A single histidine sits among the valines, leucines and isoleucines of this largely hydrophobic site. The target is an NlpC/P60 domain-containing protein from Bacteroidota, and the binder is a helical miniprotein of 81 residues.

Target: MDCSGFTQQVARLVGIVLPRDASQQIEKGTEIGFLAEAKVSDLAFFDNEEGRITHTGVLLGNDKIIHSSGKVRIDRIDQQGIFNQELQKYTHRLRVLKNIVG

Starting binder: SEDERLAFALLRHLYKRSKAVRRSVERRLRRLARGDPEQERAVEELIRGLEKGEMPPMSAKLFQIVAEAVFLVMMAVLANQ

Predicted starting complex, target first:
Amino acid sequence: MDCSGFTQQVARLVGIVLPRDASQQIEKGTEIGFLAEAKVSDLAFFDNEEGRITHTGVLLGNDKIIHSSGKVRIDRIDQQGIFNQELQKYTHRLRVLKNIVG
Amino acid sequence: SEDERLAFALLRHLYKRSKAVRRSVERRLRRLARGDPEQERAVEELIRGLEKGEMPPMSAKLFQIVAEAVFLVMMAVLANQ
């Protein structure tokens, strides 16, 4: 791995979780059916129009999610997905929720 | 704010998970603050607060550092399972 910086390391970590190991990572942990049942520290996974998992984030609670989209940011989340207040639209569609840490 | 309290609580939960995760939390917090003496001091106060369960005053910059550390540590935990 090229150790050129923080941004590259984050991109590689996300890439390892999603594009290379997506089926394995989705199999880890316990699936949560509804956002209202999810807890702080649960993971949310997001798909594209083709149904592939392309994005993930960490639930903060209070309808907020920590995720990396250009930079690490905190945005609103609901059952539809991540809502970007500046753009006034959903940017990522919620596909599955997982409890990993416990 | 409530977001600050929740982020602190989550970071503390990670901080107490294991000795290895604690070291990762400390390392990432310090790296994120590097080069800004005010934030370097704030991070050291934050780390003491993580030990004691006492949330320090949270500036917008410190809160961003906390959020970034949470994300990075959680991704590292996921990668190691």

Nothing here is measured in a laboratory: the structures are computed, and each effect is judged from the predicted interface. Every variant is made from the template, the best design so far. Residues belong to the binder unless marked as the target's.

## Variant 1

Problem: What do R28S in helix 2 and F71T in helix 4 do?

Solution: Together they are predicted to be very damaging. R28 has no steady partner, but F71 lies against target I66, H67, S68 and V72. Losing that ring may be why the variant cannot be placed confidently.

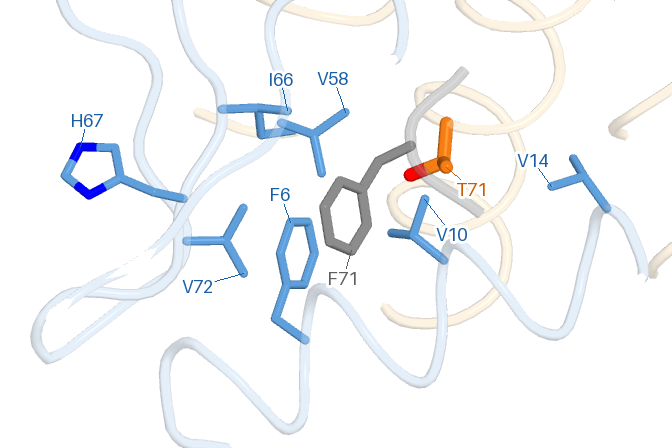
F71T near target I66, H67 and V72, with the old side chain gray, the new one orange and target residues blue. These views use one predicted model apiece and draw its polar contacts as dashes; the text follows the consensus of the predictions, so the two can differ.

## Variant 2

Problem: How does F71V fare alone?

Solution: Predicted binding is weaker, and the placement is uncertain. Valine is hydrophobic too, but probably too short to cover the ring's patch.

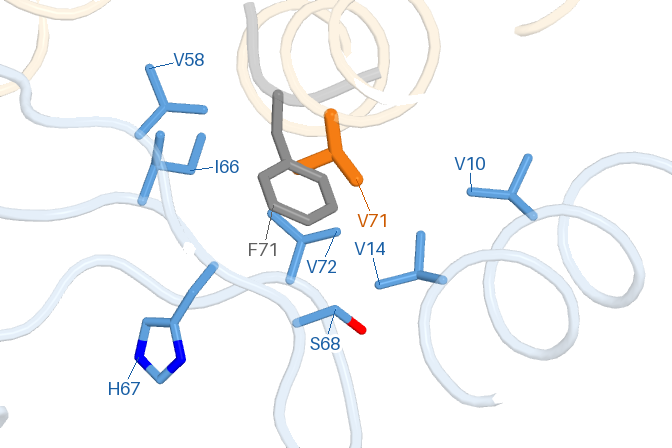
F71V beside target I66, H67, S68 and V72.

## Variant 3

Problem: What follows from L32E in helix 2 and L78P in helix 4?

Solution: The pair is predicted to impair binding. Position 32 loses target F6, while position 78 leaves target Q25 and L43 and only grazes target I100. The binder shifts, perhaps because charge suits an aromatic neighbour poorly and proline strains helices.

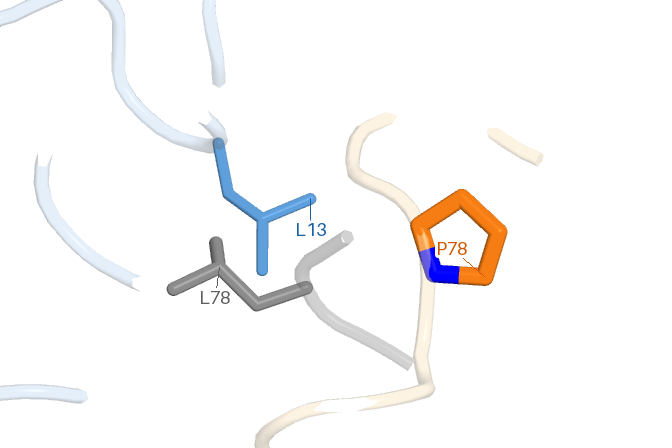
L78P near target L13, with the old binder overlaid on the new pose.

## Variant 4

Problem: What happens with L6F in helix 1?

Solution: Predicted binding is far weaker. L6 rests against target L60, whereas phenylalanine yields no reliable arrangement, suggesting a poor fit for the ring.

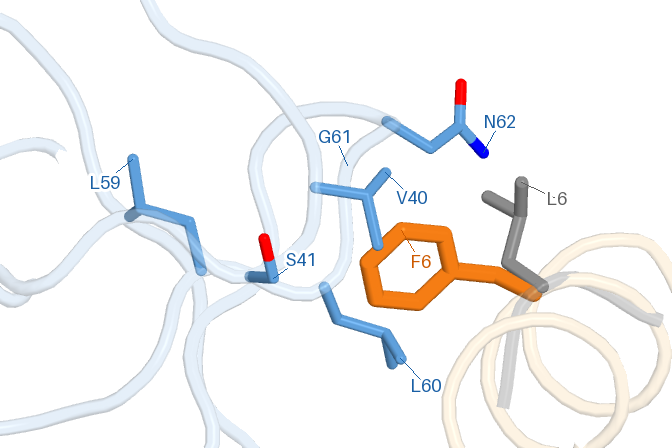
L6F, overlaid on the earlier pose, near target L60 and G61.

## Variant 5

Problem: And E2F with L6V, both in helix 1?

Solution: This variant comes out far behind in the prediction, without a dependable pose. E2 only brushes target N62, and valine may fall short of target L60, but the effects cannot be separated.

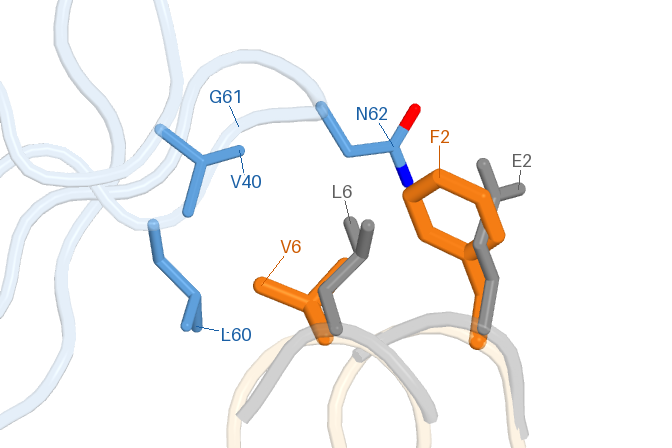
L6V and E2F, overlaid on the earlier pose, near target L60 and N62.

## Variant 6

Problem: How does helix 4 respond to E68I and L72Y?

Solution: They are predicted to be tolerated, with little change, and the template stays. Position 68 moves from target V72 to target V10, which position 72 releases. Gains and losses elsewhere seem to balance.

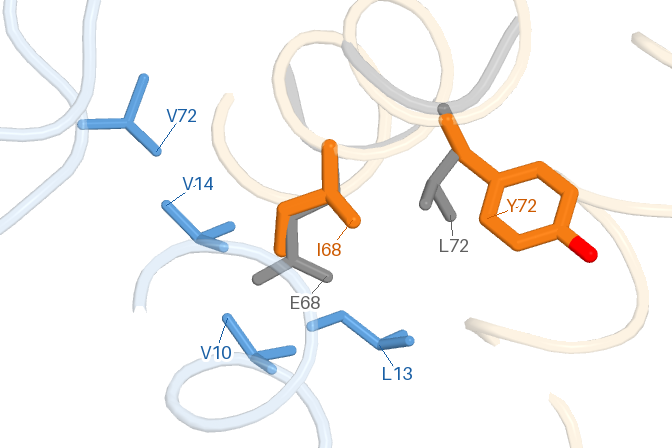
E68I and L72Y near target V10 and V72, with the binders superimposed.

## Variant 7

Problem: What about A67Y and M75V in the same helix?

Solution: They are predicted to impair binding severely, leaving the placement unresolved. Tyrosine may crowd target I74, which A67 touches, and valine may lack methionine's reach to target T56.

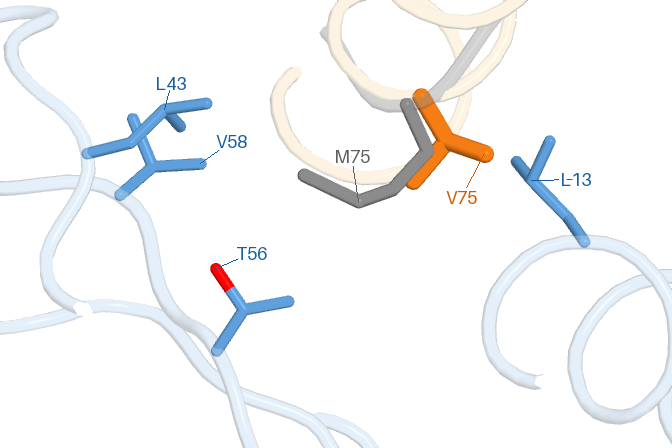
M75V, overlaid on the earlier pose, near target L43 and T56.

## Variant 8

Problem: Where does R17L in helix 1 lead, combined with M75Q?

Solution: The variant is predicted to bind more weakly, with no trustworthy pose. R17 merely skims target V101, so a polar amide in M75's mostly hydrophobic surroundings is a plausible, unproven cause.

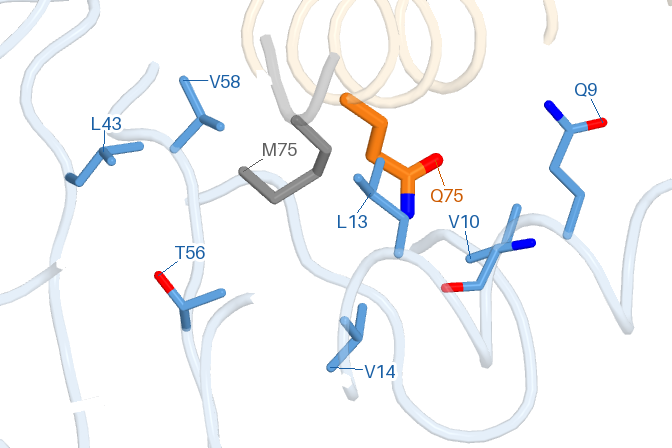
M75Q, overlaid on the earlier pose, among target L13, L43 and T56.

## Variant 9

Problem: What if helix 1 carries both L6F and L10F?

Solution: Predicted binding is much weaker, and the docking is unclear. L10 normally meets target V40 and S41, but L6F alone is already predicted to be very damaging, so this says little about position 10.

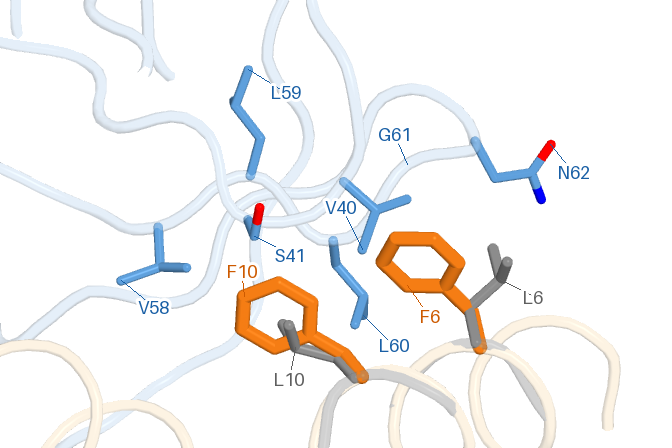
L10F and L6F, overlaid on the earlier pose, near target V40, S41 and L60.

## Variant 10

Problem: What does V70I do in helix 4?

Solution: It is predicted to improve binding and joins the template. Both side chains touch target I66; isoleucine's extra carbon probably fills the space more snugly.

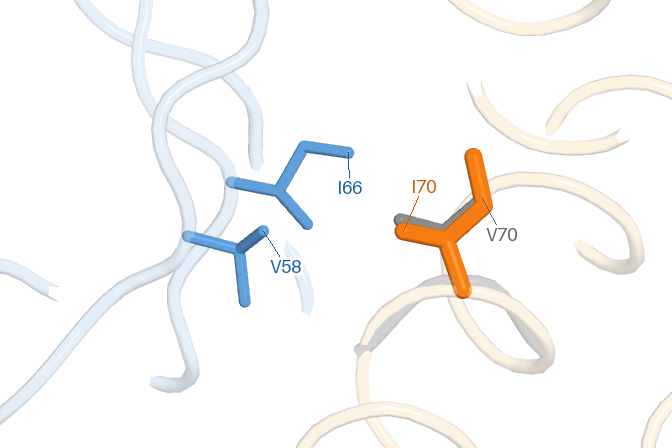
V70I beside target V58 and I66, with the binders superimposed.

## Variant 11

Problem: How do M74Y and M75W fare in helix 4?

Solution: They come out behind in the prediction. Y74 retains target L43, V58 and V101 and adds a hydrogen bond to the backbone of target S41, but W75 loses target F6 and T56. The binder shifts and Q64 loses its hydrogen bond, suggesting too much combined bulk.

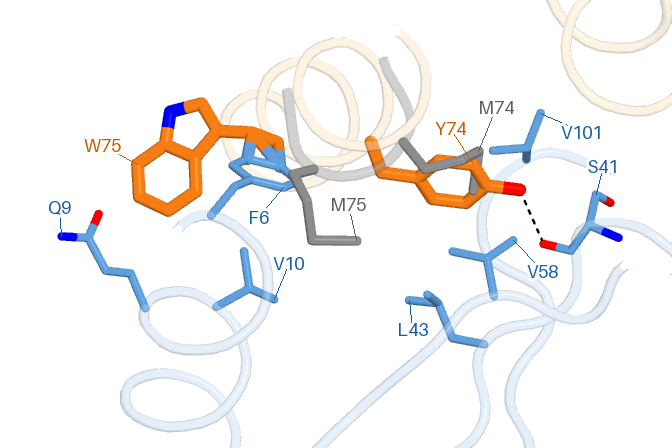
M74Y and M75W near target F6, S41, L43 and V58.

## Variant 12

Problem: What is the effect of F63Y, early in helix 4?

Solution: It is predicted to be highly damaging, and no convincing pose emerges. F63 leans on target I74, where an added hydroxyl may lack room or a polar partner.

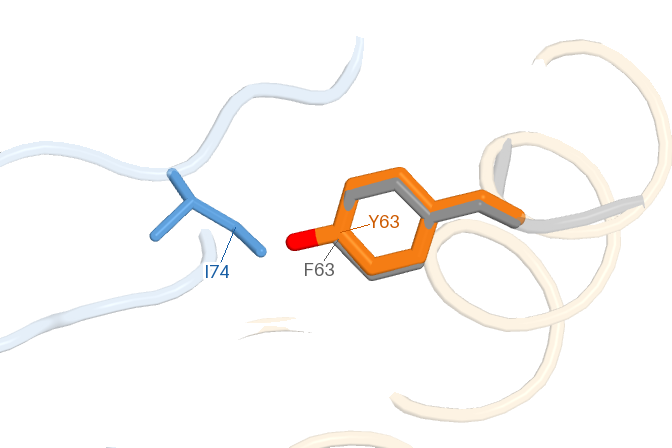
F63Y, overlaid on the earlier pose, beside target I74.

## Variant 13

Problem: What about Q64I and L78M, at opposite ends of helix 4?

Solution: Predicted binding is weaker. M78 gains a backbone hydrogen bond to target K28, but isoleucine cannot reproduce Q64's bond to the backbone of target V72. That loss, with lost packing at E68 and I70, may outweigh the gain.

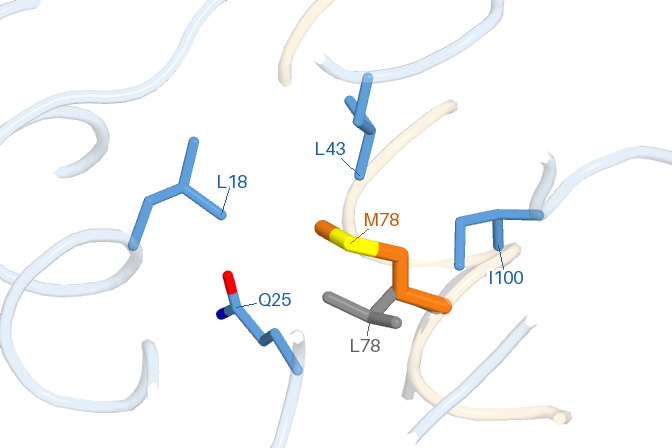
L78M among target L18, Q25, L43 and I100, with the binders superimposed.

## Variant 14

Problem: What happens when L78Y accompanies Q81I at the binder's tail?

Solution: The variant is predicted to bind far more tightly and becomes the template. Y78 keeps target L43 and I100, adds target V17, K28 and F45, and hydrogen-bonds to target K28 and the backbone of target Q25. I81 settles against target K28 and I100. The ring appears to fill a broad pocket, though either substitution may contribute.

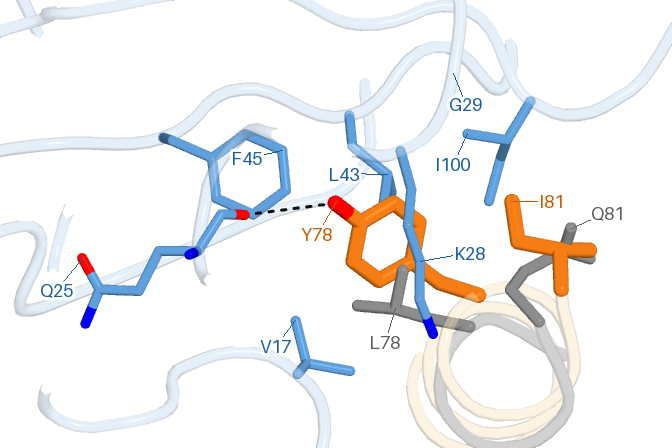
L78Y and Q81I near target K28, F45 and I100, with the binders superimposed.

## Variant 15

Problem: How do E68T and Y78L compare with this template?

Solution: They are predicted to be damaging. T68 preserves contact with target F6 and V72, whereas L78 gives up target V17, Q25 and F45, making the missing ring the likelier cause.

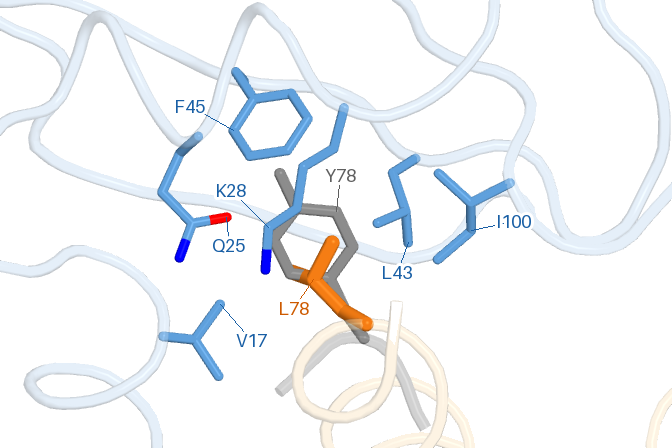
Y78L among target V17, Q25, F45 and I100.

## Variant 16

Problem: And if Y78L comes with L6E?

Solution: This pair comes out behind in the prediction. Position 6 exchanges target L60 for target G61, and position 78 loses both hydrogen bonds and target F45. Poorer hydrophobic coverage at either position could be responsible.

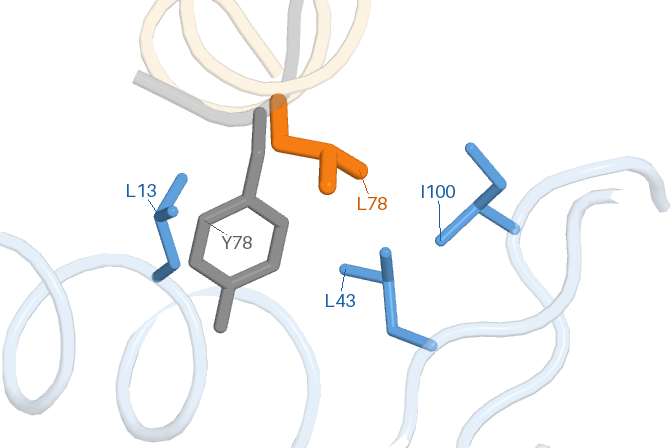
Y78L near target L13, L43 and I100, with the binders superimposed.

## Variant 17

Problem: What results from L32Y with M75V?

Solution: The variant is predicted to bind much more weakly. Position 32 loses target M1 and F6. M75 spans target L13, V14, V17, L43 and T56, but valine reaches only the first, suggesting that length matters here.

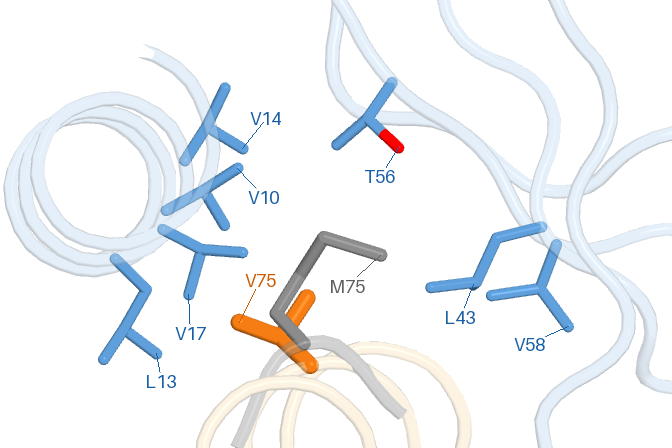
M75V among target L13, V14, V17, L43 and T56.

## Variant 18

Problem: What do A67I and I81Q do together?

Solution: They are predicted to be advantageous, and both are kept. Where alanine makes only glancing contact, I67 engages target I66, V72, R73 and I74. Q81 hydrogen-bonds to target K28 and I100, although Y78 loses its bond to target Q25. Fuller packing and the polar tail may both help.

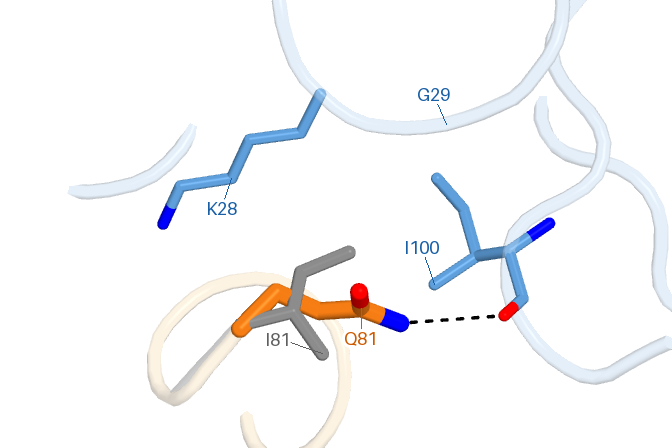
I81Q beside target K28, G29 and I100.

## What the target wants

The best design carries A67I, V70I and L78Y, and its predicted binding is far stronger than the starting binder's, with a confidently modelled interface.

Final binder: SEDERLAFALLRHLYKRSKAVRRSVERRLRRLARGDPEQERAVEELIRGLEKGEMPPMSAKLFQIVIEAIFLVMMAVYANQ

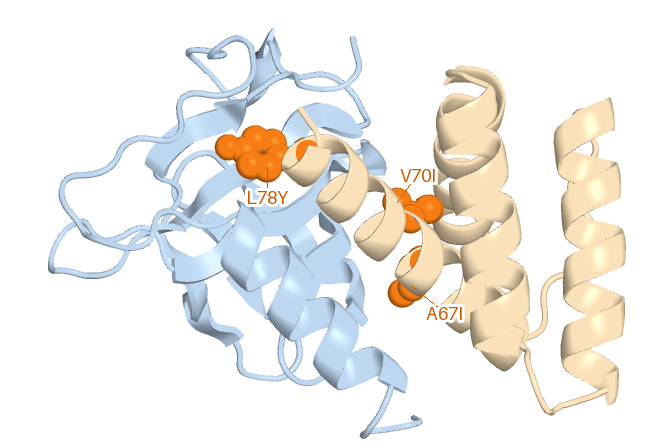
The final complex, with the target pale blue, the binder pale orange and side chains that differ from the start as orange spheres.

The predictions favor a closely fitted hydrophobic face on helix 4: phenylalanines at 63 and 71 and isoleucines at 67 and 70 against the target's strands, flexible methionines at 74 and 75, and tyrosine at 78 reaching target F45. Leucines at 6, 10 and 32 flank this face. Around the edge, D3 forms a salt bridge with target K64, while Q64 and Q81 hydrogen-bond to the target's backbone.

Single substitutions argue against valine at 71, a hydroxyl on the ring at 63 and phenylalanine at 6. With less certainty, since the evidence comes from pairs, the predictions also disfavor proline or a return to leucine at 78, and short, polar or very bulky replacements for M75.